Barrier-to-autointegration factor-like protein, from Protostomia, poses a problem of mixed charge. The site considered here is mostly helical, with glutamates and arginines side by side, so a group that attracts one residue may repel its neighbour. How should an antibody Fv meet such a surface?

Target sequence, possibly one domain of the protein: MSTTSQKRRNFVSEPMGNKHVSTLPGIGEALGERLERRGYDKASKLLGEFLVHNKDKTLFTETLQKNCGANRKQASDCYDALKDWSDAFL

Starting Fv: VH: EVQLVQSGAEVKKPGESLKISCKGSGYAFYKLATAWVRQMPGKGLEWMGMIEPGLDYTRYSPSFQGQVTISADKSITTAYLQWSSLKASDTAMYYCARHDNENLRGLDYWGQGTLVTVSS VL: DIVMTQTPLSSPVTLGQPASISCRSSQSVVKWNGENRLSWLQQRPGQPPRLLIYKASNRFSGVPDRFSGSGAGTDFTLKISRVEAEDVGVYYCMQDKQLPYTFGGGTKVEIK

The two are predicted to dock like this:
Amino acid sequence: MSTTSQKRRNFVSEPMGNKHVSTLPGIGEALGERLERRGYDKASKLLGEFLVHNKDKTLFTETLQKNCGANRKQASDCYDALKDWSDAFL
Amino acid sequence: EVQLVQSGAEVKKPGESLKISCKGSGYAFYKLATAWVRQMPGKGLEWMGMIEPGLDYTRYSPSFQGQVTISADKSITTAYLQWSSLKASDTAMYYCARHDNENLRGLDYWGQGTLVTVSS
Amino acid sequence: DIVMTQTPLSSPVTLGQPASISCRSSQSVVKWNGENRLSWLQQRPGQPPRLLIYKASNRFSGVPDRFSGSGAGTDFTLKISRVEAEDVGVYYCMQDKQLPYTFGGGTKVEIK
């Protein structure tokens, strides 16, 4: 079981702003490149997908896997960070 | 060994359809994007677009949007470039090239090219 | 679109002498993480292009160390320290910072 990373703490602790999509937990350089090519260059655009799916974990993670090939862990980490951020700031 | 092998040269008339192929081997074809690049006689390189086969997702350069179709068949690790109605101005060399999504090396391996000649 | 401009258009060089090729982009090719998404390709006569340099300065596998890349942001240089007969061909820069990816117009290196 992975522990909370510094990446997650950094992301959730402040407003999202114009942060690149690769600042999200679970989204590394390769996944970020794929997402960027599909128009998801900013973390806020993935927040948009999260909200469009009414914060449904299954729908969001399936969409993320489809759009960039994230594995189950990567997609779950990304979802959890967006949920935590949403809970804190929305 | 990473290889991209393209279909052979084509001689066509204006108005005819054409589908040329690019078979990738020696790597996980479905994980990496395949790009198509045009080189008109005596001219430079033009990026036409790409397909990410594992995501079944294509992107085109604006100059080529609506002019060609890029597709792939993952089961035979093959990408395609297709015209529904060729023009004389489509006469060119067409290359496929691999985008290295994992190491982000741009277009790291190239096919040998397919010469398409369109004349009456 | 990012326009890539190469100079010179032609570079006649004496065997064993250096060659230098410039590539300038109309806007930054720097990614969010500081990487310069600039590649150099070589196309020998009658052959497909091949990758020489990626991310501005990284030599691709099998590329001789006489090829080197430098630069950042919008201004990049490919150098061949000692031109050999096999280096004759056209050299292209390419950016993959953002879609659509774009090439420079090419620089022809030839032996004089």

Every structure here is modelled, and every effect on binding is a computed judgement of that interface, not a measurement. Binder residues are marked VH or VL and numbered sequentially along each chain. Each step is compared with the reference, the best design so far.

## Step 1: VH K31 and R59

Q: In CDR-H1, VH K31 grazes target R34, while VH R59 in CDR-H2 hydrogen-bonds to the backbone of target R37. What follows from K31→V with R59→Q?

A: Predicted affinity is about level, and the reference stays. Both new residues only brush those arginines, and VH N101 loses its hydrogen bond to target R37. Neither positive charge seems essential.

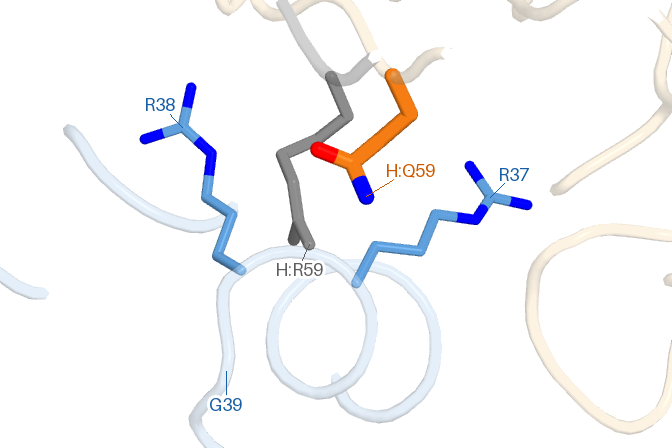
VH R59→Q beside target R37, R38 and G39, with the old side chain gray, the new one orange and target residues blue. The close-ups each come from a single predicted structure, whose polar contacts are dashed; the description keeps to bonds found in a majority of the models.

## Step 2: VL W32

Q: VL W32 in CDR-L1 rests against target H20 and S22, hydrogen-bonding to H20. How does the smaller ring of W32→H fare?

A: It roughly ties in silico and is not kept. Histidine stays against target H20 and hydrogen-bonds to H20, S22 and E29, perhaps making up for the lost ring surface.

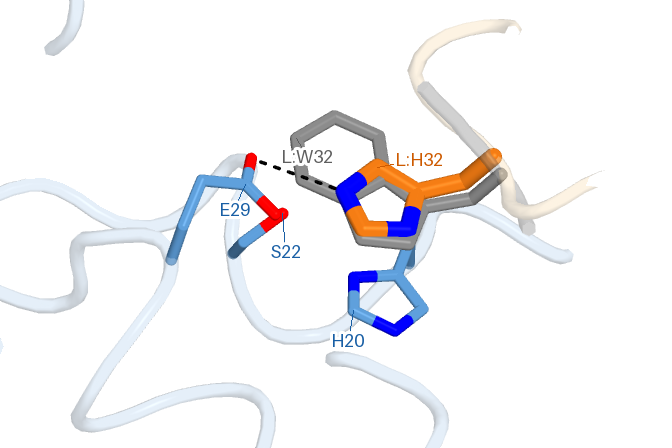
VL W32→H with target H20, S22 and E29.

## Step 3: VH E52 and L55

Q: In CDR-H2, VH E52 forms a salt bridge with target R37, and VH L55 lies against target N67 and C68. What about E52→I with L55→W?

A: This is a large predicted loss, with no reliable placement of the binder. Lost charge pairing, added bulk or both could be responsible.

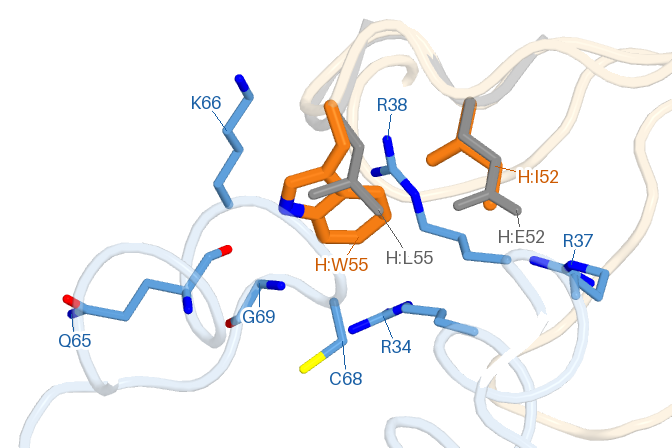
VH E52→I and L55→W laid onto the reference pose, near target R34, R37, R38 and C68.

## Step 4: VH N101

Q: VH N101 in CDR-H3 hydrogen-bonds to target R37. What does N101→T do?

A: Predicted affinity rises, and this becomes the reference. Threonine hydrogen-bonds to target R34, which also gains a salt bridge from VH E52. Engaging R34 apparently outweighs losing the VH R59 and VL W32 hydrogen bonds and the packing of VL L99 against target R37.

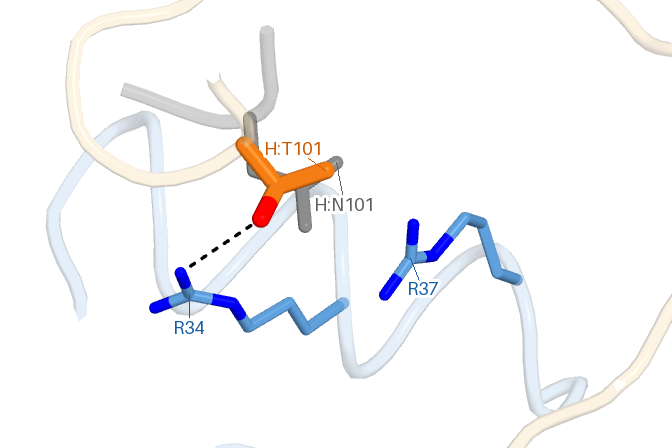
VH N101→T with target R34 and R37.

## Step 5: VH Y57 and VL R37

Q: VH Y57 in CDR-H2 lies against target R37 and R38, and VL R37 in CDR-L1 pairs with target E33. Where do VH Y57→I and VL R37→Y lead?

A: The variant is expected to be a much weaker binder, and its pose is uncertain. It gives up both a salt bridge and an aromatic face suited to arginines, and either could matter.

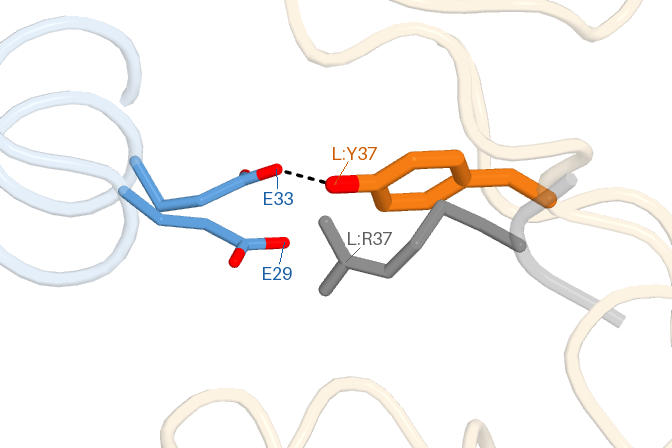
VL R37→Y near target E29 and E33.

## Step 6: VH L55

Q: VH L55 now touches target R34 and C68, with a backbone hydrogen bond to target R38. What happens with L55→R?

A: Predicted affinity falls sharply, and no dependable pose emerges. A longer, positive side chain plausibly fits poorly beside the target's arginines.

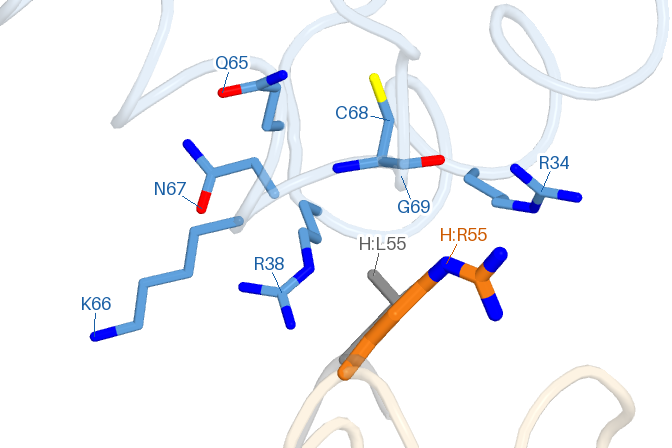
VH L55→R near target R34, R38, N67 and C68.

## Step 7: VH Y57 and E102

Q: VH Y57 covers target R37 and R38, while VH E102 in CDR-H3 forms a salt bridge with target R34. How do Y57→R and E102→S compare?

A: The pair underperforms in silico, and the binder adopts a different pose. The new arginine pairs with target D80 and D84, close to the like-charged K83, while serine finds no stable partner. A more positive VH may match the original basic patch less well.

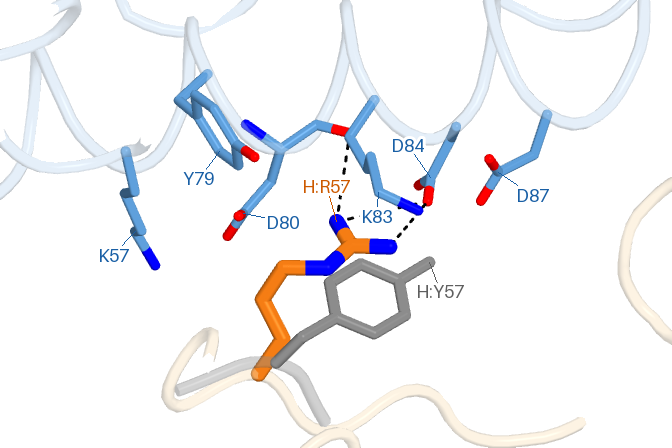
VH Y57→R near target D80, K83 and D84, with the old binder laid onto the new pose.

## Step 8: VH T58 and H99

Q: Neither VH T58 in CDR-H2 nor VH H99 in CDR-H3 touches the target consistently. What comes of T58→I with H99→V?

A: The result is a predicted gain, and both mutations join the reference. Isoleucine makes no lasting contact, and valine only skims target R37. That arginine gains packing from VL L99 and a hydrogen bond from VL Y101, while VL K55 loses a salt bridge to target E29. The benefit looks indirect and cannot be assigned to either mutation.

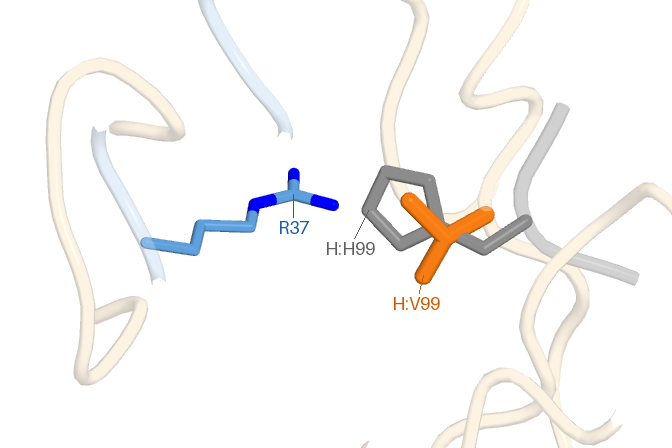
VH H99→V with target R37.

## Step 9: VH E52

Q: VH E52 now pairs with target R34. What is the effect of E52→Q, similar in shape but neutral?

A: It is expected to hurt. Glutamine hardly reaches target R34 and R37, and R34 loses its hydrogen bonds with VH K31 and T101. The negative charge probably holds this network together.

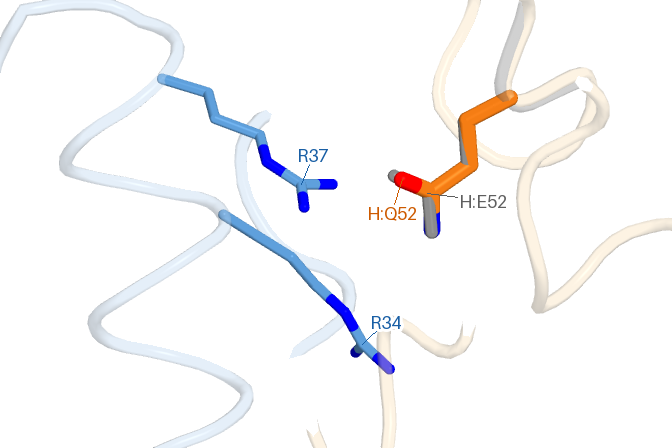
VH E52→Q with target R34 and R37.

## Step 10: VH R59 and VL R37

Q: VH R59 now just brushes target R37, and VL R37 still pairs with target E33. How do VH R59→V and VL R37→N perform?

A: Predicted affinity falls steeply. Neither new residue holds a contact, and VH T101 shifts its hydrogen bond from target R34 to R37. The missing salt bridge is the likelier cause, since VH R59 was replaceable in step 1, though neither mutation is isolated.

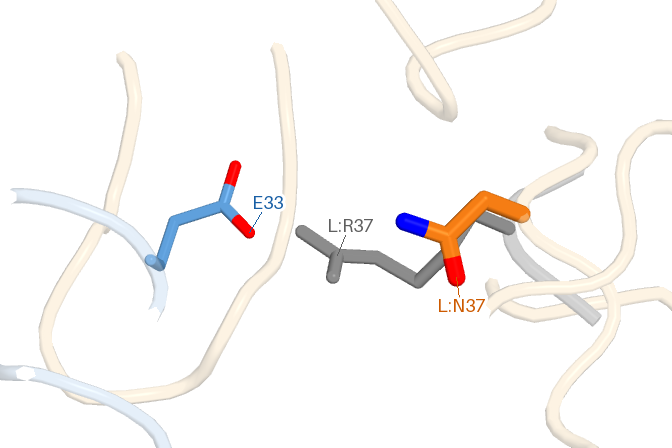
VL R37→N with target E33.

## Step 11: VL K31

Q: VL K31 in CDR-L1 forms salt bridges with target E33 and E36. What does K31→D bring?

A: It brings a large predicted loss and no trustworthy pose. Aspartate presumably turns attraction to those glutamates into repulsion.

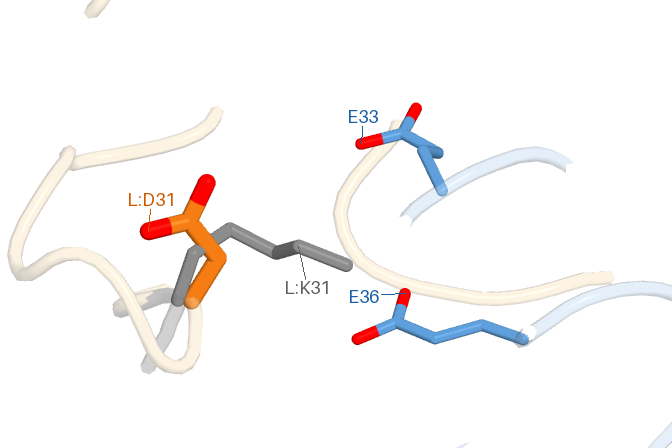
VL K31→D laid onto the reference pose, near target E33 and E36.

## Step 12: VL R37 and Y101

Q: VL R37 pairs with target E33, and VL Y101 in CDR-L3 hydrogen-bonds to target R37. What about VL R37→L with Y101→W?

A: The variant underperforms badly in silico, and its placement is unresolved. Leucine cannot form a salt bridge and tryptophan lacks the hydroxyl, so both may contribute.

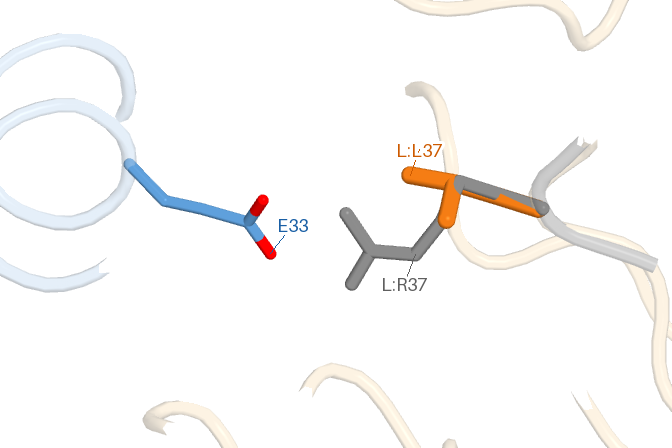
VL R37→L laid onto the reference pose, near target E33.

## Step 13: VL Y101

Q: The reference still has the hydrogen bond from VL Y101 to target R37. How does Y101→W fare alone?

A: It is expected to give a weaker binder, though less severely than the pair. Tryptophan has no steady partner, while VH R59 regains its bond to the backbone of target R37. The larger ring may fit poorly, and the milder outcome suggests that VL R37→L adds its own cost in step 12.

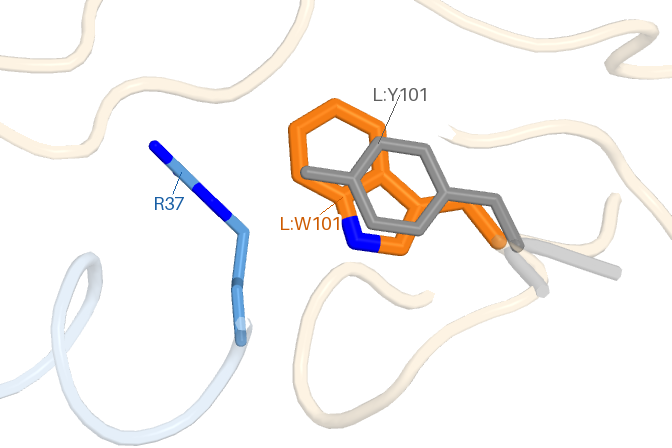
VL Y101→W with target R37.

## Step 14: VL W32

Q: VL W32 now rests against target H20 and S22 without its original hydrogen bond. What does W32→H do in this setting?

A: It is expected to help and enters the reference. Histidine lies against target H20 and hydrogen-bonds to target E29. That glutamate gains packing from VL N33 and is no longer close to the like-charged VL E35, while VL Y101 loses its hydrogen bond. The same mutation ties in step 2, perhaps because tryptophan there still has a hydrogen bond to give up.

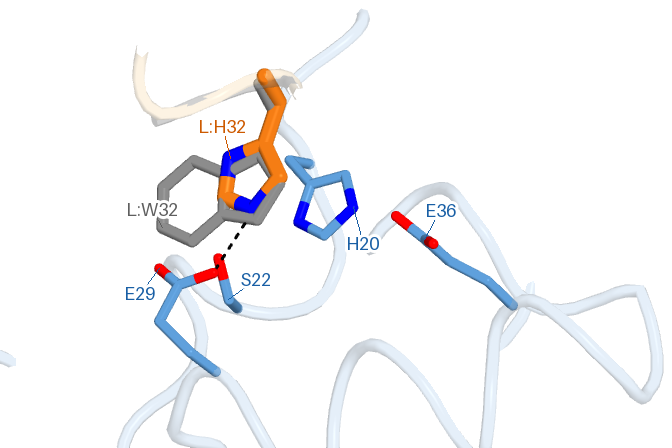
VL W32→H with target H20, S22, E29 and E36.

## Step 15: VH M50

Q: VH M50 in CDR-H2 sits against target R37. What follows from M50→Y?

A: Predicted affinity hardly moves, so methionine stays. Tyrosine only grazes target R37 and VL L99 loses contact with it, but a new hydrogen bond from VH Y57 to its backbone may compensate.

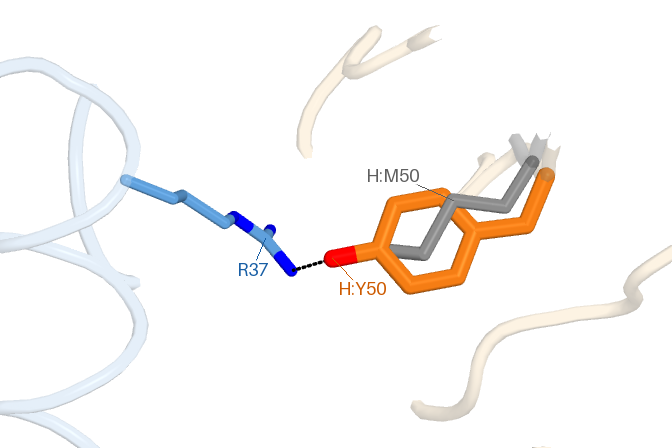
VH M50→Y with target R37.

## What the target favors

The best design comes from step 14 and carries VH T58→I, H99→V and N101→T with VL W32→H. It is expected to be a much stronger binder than the start, and its interface is modelled with confidence.

Final Fv: VH: EVQLVQSGAEVKKPGESLKISCKGSGYAFYKLATAWVRQMPGKGLEWMGMIEPGLDYIRYSPSFQGQVTISADKSITTAYLQWSSLKASDTAMYYCARVDTENLRGLDYWGQGTLVTVSS VL: DIVMTQTPLSSPVTLGQPASISCRSSQSVVKHNGENRLSWLQQRPGQPPRLLIYKASNRFSGVPDRFSGSGAGTDFTLKISRVEAEDVGVYYCMQDKQLPYTFGGGTKVEIK

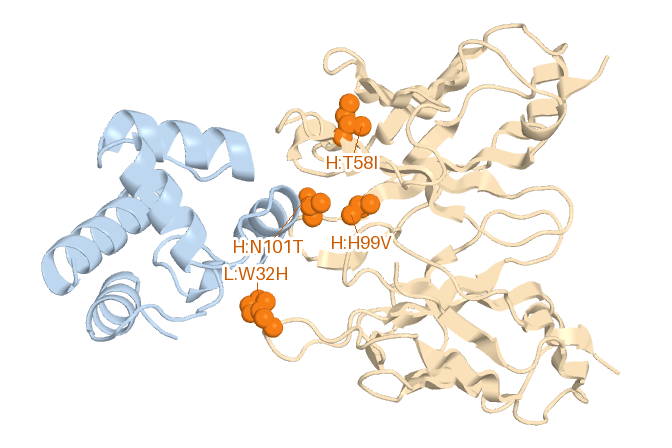
The final complex, with the target pale blue, the binder pale orange and side chains that differ from the start as orange spheres.

The predictions favor matching each charged patch separately. Target E33 and E36 call for positive side chains, with VL K31 reaching both and VL R37 reaching E33. Target R34 calls for acidic and small polar partners, namely VH E52 and T101, and probably E102.

Around these pairs, the models favor keeping nonpolar packing: leucine at VH 55, probably an aromatic ring at VH 57, and the untested VH L104 and VL L99 against the helical surface. Histidine at VL 32 suits target H20 and E29 once the VH mutations are present, while VH 31, 50 and 59 appear more tolerant.

The predictions argue against reversing the charge at VL 31, neutralizing VH E52, or placing arginine at VH 55 or tryptophan at VL 101. VL R37 is also best kept: although it is never mutated alone, every variant lacking it shows a large predicted loss.